# Nanobody loops on a DUF4911 domain: what each mutation did

## The covered surface

The surface covered by this nanobody is built from two helices and the loop that follows the first of them. Much of it is greasy, with phenylalanine, isoleucine, alanine and cysteine side chains on show, but acidic residues sit among them. A binder therefore has to offer snug hydrophobic contacts and well-placed positive charge together. The target is a DUF4911 domain-containing protein from an unclassified member of the Desulfobacteraceae.

Every structure and every binding outcome described here came from a structure prediction model; nothing was measured in a laboratory.

Target sequence: METIRKYYRAERKDIGFLRFIFEACDGIAVLTTLDPAQGRVVLCIAPGCESEAEMVLQCTNIRMEEITEGETTWR

Starting nanobody: QVQLQESGGGLVQAGGSLRLSCAVSGSVLRIIKEDWYRQAPGKQRELVASLIIRDRIYYADSVKGRFTITRDNAKNTVYLQMNSLKPEDTAVYYCHAFVRGSSGGYSLDNYWGQGTQVTVSS

Predicted structure:
Amino acid sequence: METIRKYYRAERKDIGFLRFIFEACDGIAVLTTLDPAQGRVVLCIAPGCESEAEMVLQCTNIRMEEITEGETTWR
Amino acid sequence: QVQLQESGGGLVQAGGSLRLSCAVSGSVLRIIKEDWYRQAPGKQRELVASLIIRDRIYYADSVKGRFTITRDNAKNTVYLQMNSLKPEDTAVYYCHAFVRGSSGGYSLDNYWGQGTQVTVSS
């Protein structure tokens, strides 16, 4: 089964923590940085783990904007 | 299963200090977030402080500079140091944990303590 990809914009200062918290929840999702300067990241979610990934995001209190794949500039 | 046990509540005069403790026990793979909430009579429960996974910390504006959340990893215990207490801080304080459990290999569960009363007299 293929992973589910969700794209976000987050402040640069929060990306490292977001990546770390998903590493602590291994098997749910992996966060990959697409453009650190613009705060663009992708969350690659294991099939069936969409609700769990959302719970983890909600617990962080980090402001994030869901964006579309390929939304404007990559770099 | 995971159990949370609060202690340290009581009666204190305004300007005084208290330290709340929350001991976390049971089968925990990883604690993702630990929180202190409070609920005063007739009011909604509110978040007071959070400690997320390592050392990312958040405080409600009403307690910044007066309250400090810390953790003793060896004792698996989270603390809330409350200084410069005001009558407005009177509430039942609840410990909360968001935990990676063992059920299903990636279960995420919320656990609550039973609460401890803090009363600040003027």

Numbering runs sequentially along each chain, so the nanobody positions do not follow an antibody numbering scheme. On the target, the first helix contributed Asp14, Phe17, Phe20, Ile21 and Ala24, the loop after it Cys25 to Ile28, and the second helix Glu52, Met55, Val56, Cys59 and Thr60. The starting nanobody reached them with all three CDRs, and it was the first baseline.

## CDR2 and CDR3 across the two helices

The first variant carried Ile52Val/Arg54Lys/Arg56Asp/Tyr106Arg. In the baseline, Ile52 lay against target Phe17 and Thr60, Arg54 against Phe20, and Tyr106 against Ile28, Cys49 and Glu52, while Arg56 formed a salt bridge with Asp14 and touched Phe17. Predicted affinity was lower, and the baseline stayed. The model did not place the new side chains with any confidence, so their contacts are unknown. One plausible contributor is Arg56Asp, which set a negative charge where a positive one had faced Asp14, but four mutations shared the result.

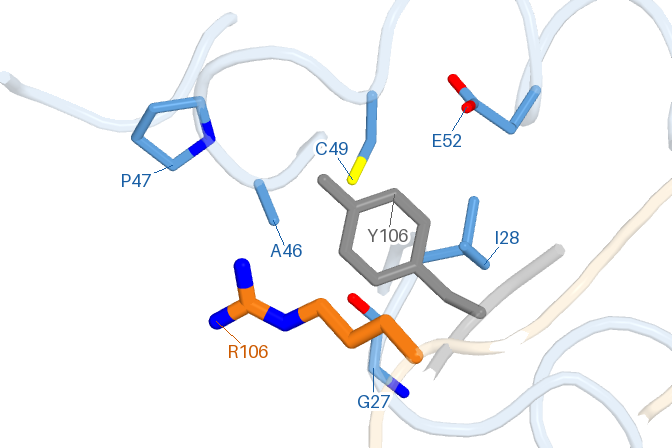
Close-up of Tyr106Arg near target Gly27, Ile28, Cys49 and Glu52, with the old side chain in gray, the new one in orange and the target's residues in blue. The close-ups each come from a single predicted structure, whose polar contacts are dashed; the text follows the consensus of the predictions, so the two can differ.

The next variant, Lys33Glu/Ile53Phe/Tyr58Thr/Tyr106Pro, returned to the same baseline. There, Lys33 rested on target Cys59, Tyr58 on Asn61, and Tyr106 on the patch just described. Ile53 was the most buried in greasy company, touching Phe17, Phe20, Ile21 and Ala24. The calculation disfavored this combination, which was dropped. No reliable arrangement emerged for the new residues. The charge reversal at 33 and the larger ring at 53 are both suspects, and this variant could not separate them.

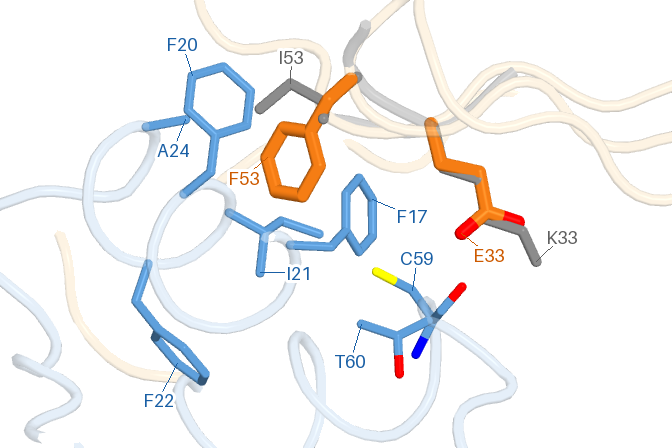
Close-up of Ile53Phe and Lys33Glu, laid onto the earlier design's pose, near target Phe17, Phe20, Ile21, Ala24 and Cys59.

Ile52Phe/Arg54Asp/Phe98Leu/Tyr106Arg came next. Phe98, new to this story, packed against target Met55, Val56 and Cys59 on the second helix; the other three residues had the contacts given above. This variant was predicted to bind worse than the baseline, which was kept. Again the interface was not modelled confidently, so the contacts do not show which of the four mutations was at fault.

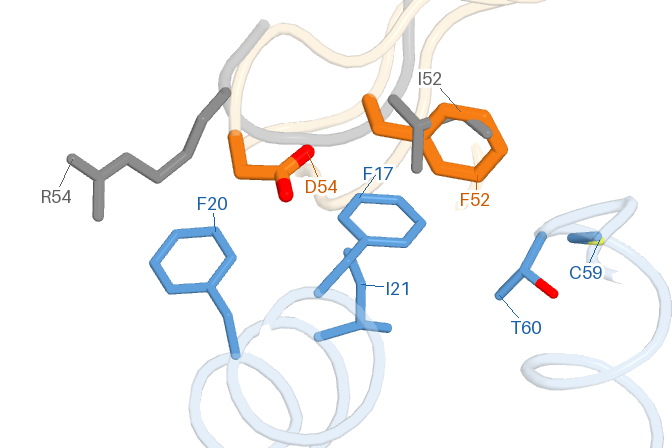
Close-up of Ile52Phe and Arg54Asp near target Phe17, Phe20, Ile21, Cys59 and Thr60.

## Single positions in all three CDRs

Ile53Met tested one position alone, the isoleucine set among target Phe17, Phe20, Ile21 and Ala24. The variant was predicted to bind more weakly and was not carried forward. Methionine's own contacts could not be assigned. Since it is also hydrophobic, greasiness alone was probably not enough; its longer, unbranched shape may have fitted less well.

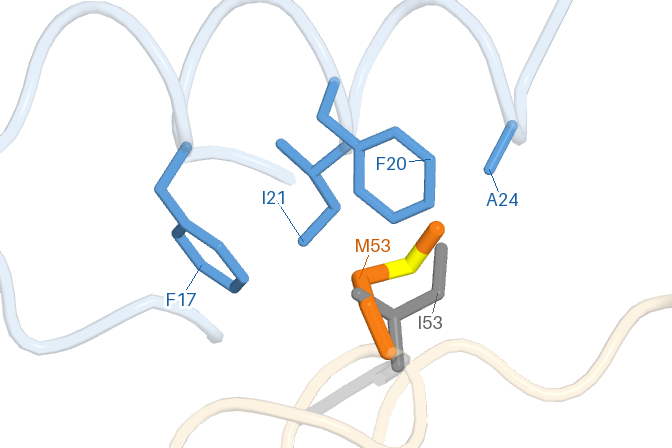
Close-up of Ile53Met, laid onto the earlier design's pose, near target Phe17, Phe20, Ile21 and Ala24.

Tyr106Pro was then made by itself, replacing the tyrosine that touched target Ile28, Cys49 and Glu52. Predicted affinity was essentially unchanged, and the baseline stayed as it was. Proline kept only the contact with Cys49. The tyrosine ring's extra contacts therefore seemed to add little to the prediction.

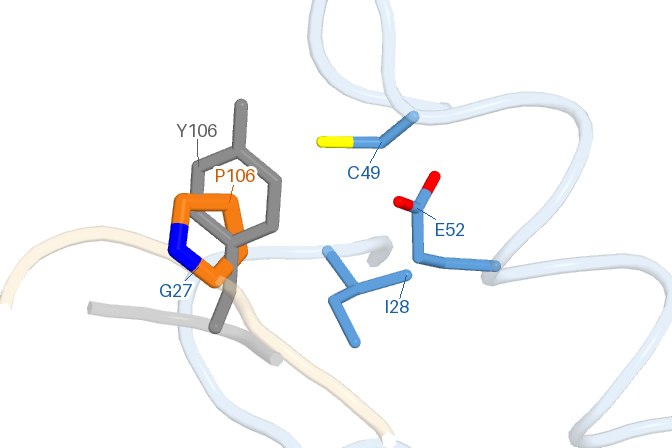
Close-up of Tyr106Pro near target Gly27, Ile28, Cys49 and Glu52.

Lys33Arg kept a positive charge at the CDR1 position that leaned on target Cys59. This variant was disfavored by the calculation, so lysine remained. The arginine had no trustworthy placement. Because the charge was retained, the bulkier head of arginine is a reasonable suspect.

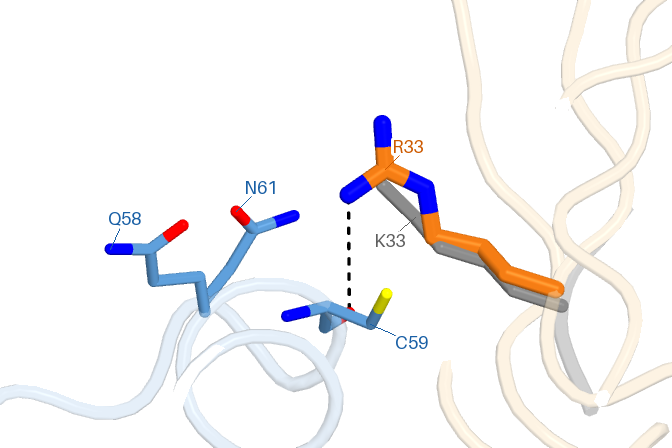
Close-up of Lys33Arg near target Gln58, Cys59 and Asn61.

With Tyr106Asn, the position facing target Ile28, Cys49 and Glu52 received a small polar side chain. The outcome was level with the baseline, which was retained. Asparagine still touched Ile28 and Cys49, and its side chain hydrogen-bonded to the backbone of Gly27. That new bond may have offset the smaller contact area.

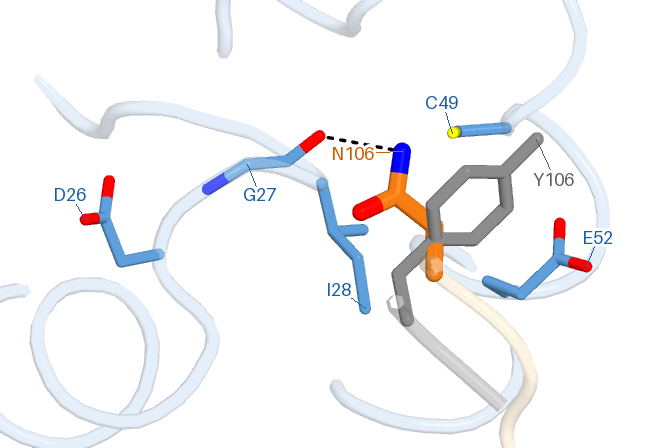
Close-up of Tyr106Asn near target Asp26, Gly27, Ile28, Cys49 and Glu52.

Ile32Trp enlarged a CDR1 residue that packed on target Ile21 and Cys25. Predicted affinity was lower, and the mutation was discarded. Tryptophan could not be positioned confidently. It is far larger than isoleucine, so crowding is the simplest guess.

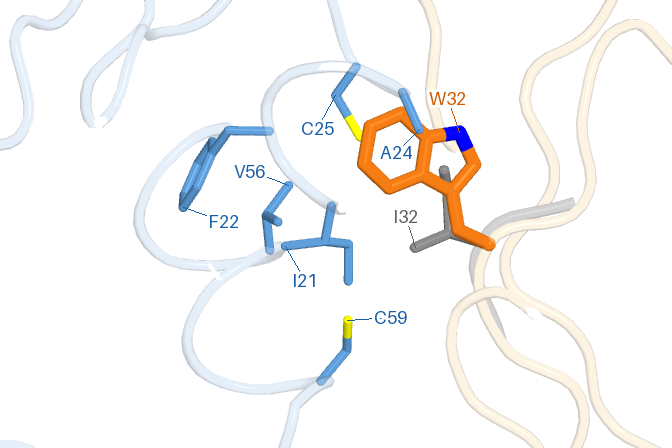
Close-up of Ile32Trp, laid onto the earlier design's pose, near target Ile21, Ala24, Cys25 and Cys59.

Arg56Gln altered the CDR2 residue that paired with target Asp14 and lay against Phe17. The variant was predicted to bind worse, and arginine stayed in the baseline. No dependable contacts were seen for glutamine. It is polar but uncharged, so it could not form the salt bridge with Asp14, which probably counted against it.

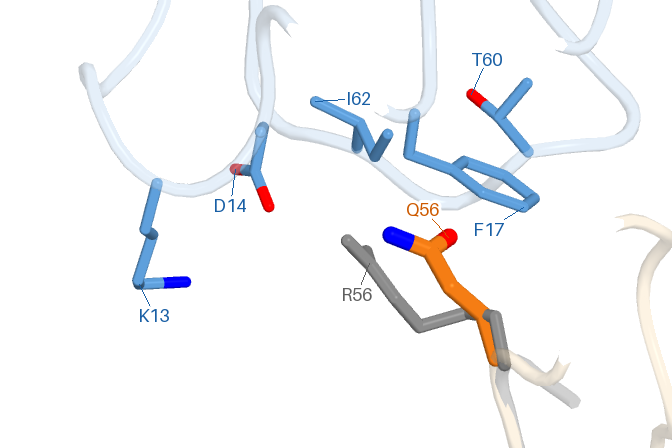
Close-up of Arg56Gln, laid onto the earlier design's pose, near target Lys13, Asp14, Phe17 and Thr60.

Lys33Leu returned to the residue beside target Cys59, this time removing its charge. The calculation placed this variant below the baseline too, and it went no further. Leucine's contacts were left unresolved. Taken with the arginine result, this suggests that a positive charge and a slim side chain both mattered here.

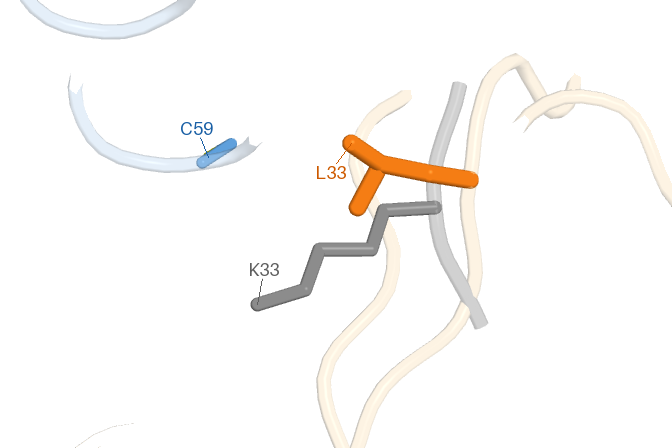
Close-up of Lys33Leu near target Cys59.

One variant combined Arg30Leu/Arg54Leu/Arg56Asn/Phe98Met. Arg30 had packed on target Ala24 and hydrogen-bonded to its backbone, Arg54 had covered Phe20, Arg56 had bridged to Asp14, and Phe98 had sat on Met55, Val56 and Cys59. It was predicted to bind more weakly, leaving the baseline untouched. The new side chains were not placed with confidence. Three positive charges disappeared at once, including Asp14's partner, which may explain part of the loss.

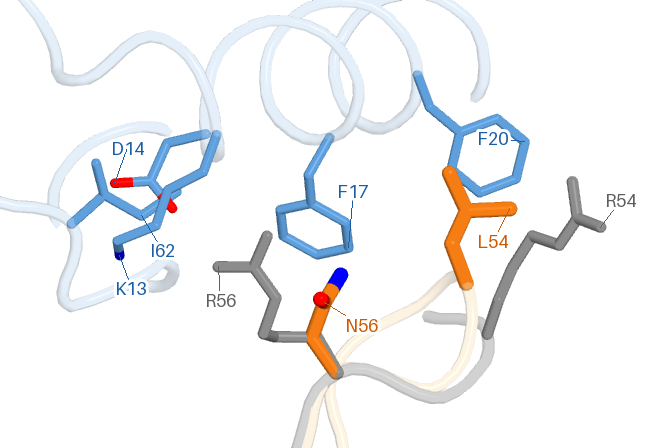
Close-up of Arg56Asn and Arg54Leu, laid onto the earlier design's pose, near target Asp14, Phe17 and Phe20.

## Position 52 and the tip of CDR3

Ile52Phe now appeared alone, in place of the isoleucine packed on target Phe17 and Thr60. Predicted affinity was higher, and the variant became the new baseline. Phenylalanine kept both contacts, and the side chain of Lys33 gained a hydrogen bond to the backbone of Cys59. A larger aromatic surface against Phe17 is a likely reason.

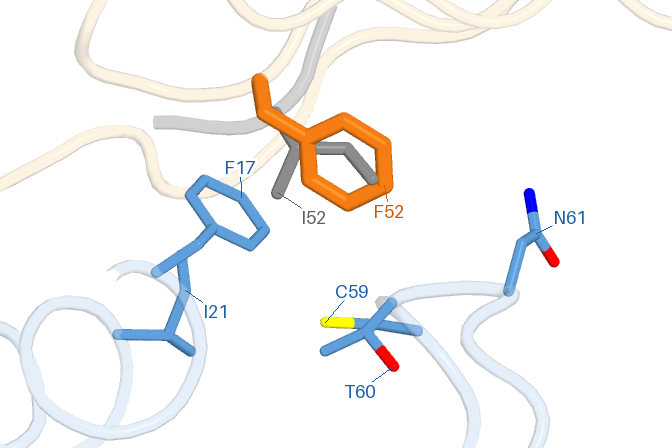
Close-up of Ile52Phe near target Phe17, Ile21, Cys59 and Thr60.

Built on that Phe52 baseline, Ser103Arg changed a CDR3 residue with no lasting contact to the target. The prediction did not move appreciably, and serine was kept. Arginine found no steady partner either, which fits the flat result.

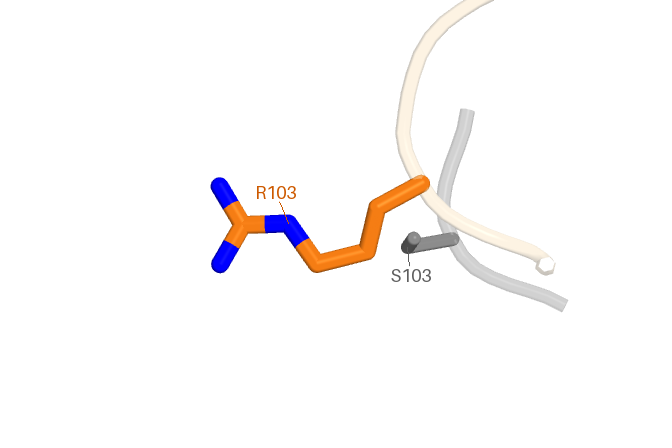
Close-up of Ser103Arg, where no target residue is close enough to be drawn.

## The Asp26 loop and the second helix

Leu29Phe/Arg54Asp/Arg100Lys/Tyr106Pro was also made from the Phe52 baseline. Leu29 had no steady contact with the target, Arg54 packed on Phe20, and Tyr106 now touched Gly27. Arg100 packed on Cys25, hydrogen-bonded to the backbone of Asp26 and formed a salt bridge with that residue. The variant was predicted to bind much more tightly, and it became the baseline.

Lys100 kept both bonds to Asp26 and added contact with Ile28. Asp54 touched Phe17 and Phe20, Pro106 moved to Glu52, and Phe29 still had no steady contact. Around them, Arg30 gained a salt bridge with Asp26, Ser103 a hydrogen bond to it, and Gly104 another through its own backbone. This denser polar grip on Asp26 probably helped, but the credit belongs to the set of four.

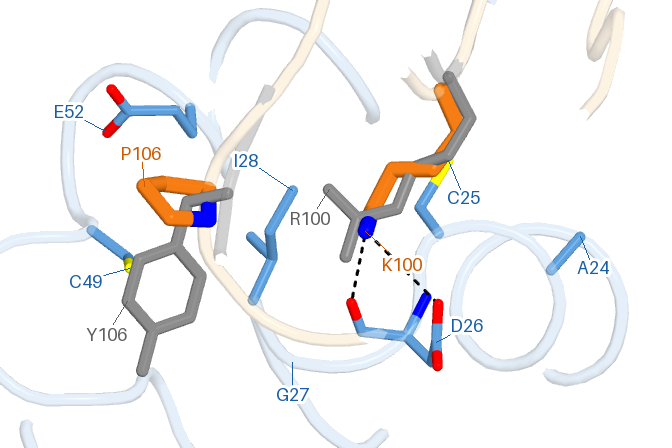
Close-up of Arg100Lys and Tyr106Pro near target Cys25, Asp26, Gly27, Ile28 and Glu52.

Phe98Leu was then tried alone, at the phenylalanine that in this baseline packed on target Met55 and Cys59. The variant was predicted to bind far worse, and phenylalanine stayed. Leucine had no confident position. It is smaller and lacks the aromatic ring, so it probably filled the space by the second helix poorly.

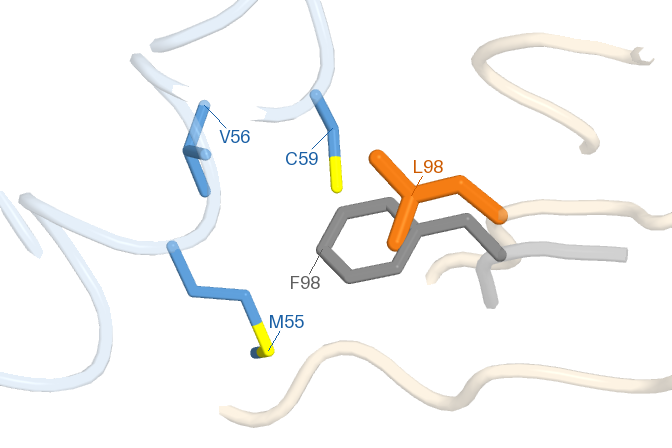
Close-up of Phe98Leu near target Met55, Val56 and Cys59.

Ser102Lys/Gly105Arg/Pro106Phe/Leu108Met reworked much of CDR3. Ser102 and Gly105 had only grazed the loop around target Asp26, Pro106 sat on Glu52, and Leu108 packed on Ile28, Glu52 and Met55. Predicted affinity was much lower, and the baseline stood.

Arg105 touched Ile28 and Cys49, Phe106 touched Cys49, and Met108 shifted to Cys25 and Val56, while Lys102 had no steady contact. Arg30 lost its salt bridge with Asp26, and Lys100 lost both of its bonds there. The added bulk may have pushed CDR3 out of place, although no single mutation can be blamed.

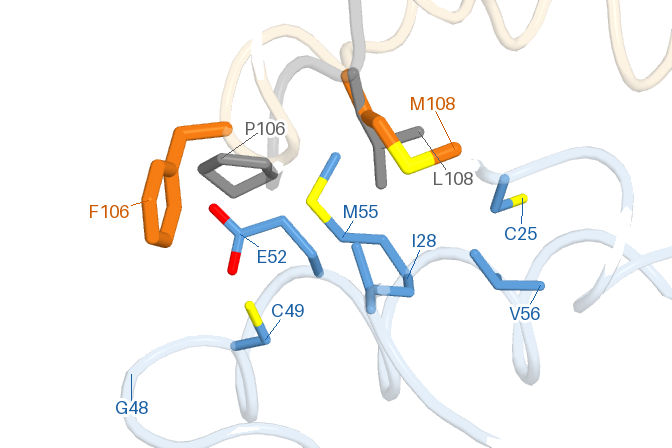
Close-up of Leu108Met and Pro106Phe near target Cys25, Ile28, Cys49, Glu52, Met55 and Val56.

The last variant was Asp54Phe/Ser103Asp/Gly104Asp/Asn110Glu. In the baseline, Asp54 lay on target Phe17 and Phe20, Ser103 and the backbone of Gly104 were hydrogen-bonded to Asp26, and Asn110 skimmed Met55. The calculation disfavored the change, and the baseline was kept.

Phe54 did pack on Phe20, Ile21 and Ala24, but Ile32 lost its contact with Ile21, and Ile53 lost Phe20 and Ala24. Both hydrogen bonds to Asp26 went as well: Asp103 only brushed that residue and Asp104 had no steady contact. Glu110 stayed at the edge of Met55. New negative charges beside Asp26 were probably unhelpful.

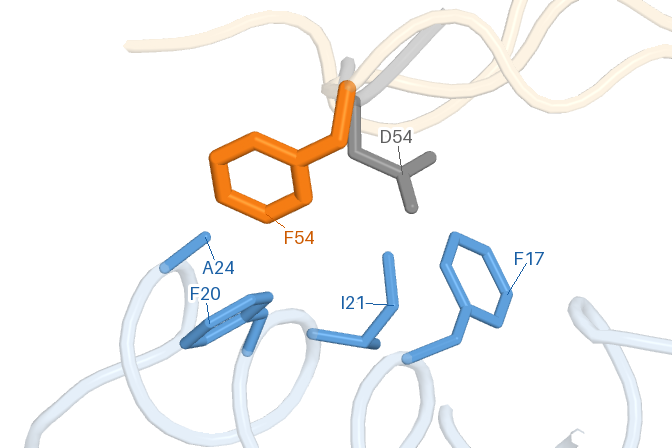
Close-up of Asp54Phe near target Phe17, Phe20, Ile21 and Ala24.

The best design overall was thus the Phe29/Phe52/Asp54/Lys100/Pro106 nanobody, predicted to bind far better than the starting one.

Final nanobody: QVQLQESGGGLVQAGGSLRLSCAVSGSVFRIIKEDWYRQAPGKQRELVASLFIDDRIYYADSVKGRFTITRDNAKNTVYLQMNSLKPEDTAVYYCHAFVKGSSGGPSLDNYWGQGTQVTVSS

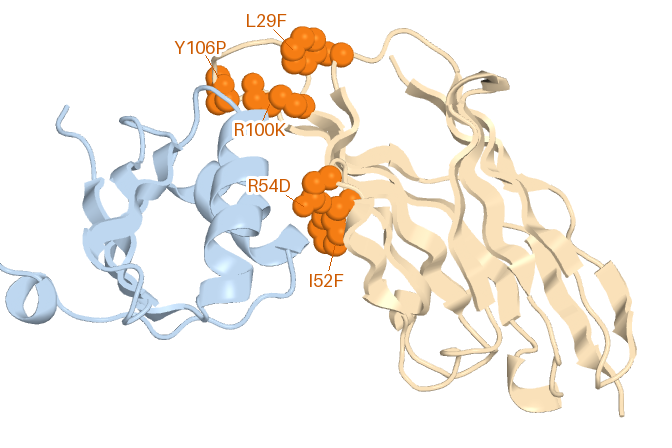
The whole final complex, with the target in pale blue, the binder in pale orange and the side chains that differ from the start as orange spheres.

## What this target wants from a binder

The predictions favor a close hydrophobic fit over the first helix. Nanobody Ile53 and Ile32 served well there, and the larger or longer replacements tried did not. At position 52, phenylalanine was preferred to isoleucine in a direct comparison. Against the second helix, Phe98 looked hard to replace: leucine alone was heavily penalized, and methionine appeared only in a losing combination.

Positive charge was favored at specific points. Arg56 suited target Asp14, and Lys33 suited the Cys59 region better than arginine or leucine. Near Asp26, Arg30 and a lysine or arginine at 100 supplied charge, while Ser103 and Gly104 added hydrogen bonds. Lysine's advantage over arginine at 100 was never isolated.

Position 106 was tolerant, since proline and asparagine each roughly matched tyrosine in the starting design. Position 54 remains open: aspartate was part of both a losing set and the best one.

The predictions advise against acidic residues facing Asp14 or Asp26, and against trading a snug side chain for one that is merely similar in greasiness or charge. They also urge caution with added bulk at 105 and 106, though that warning rests on mutations made together.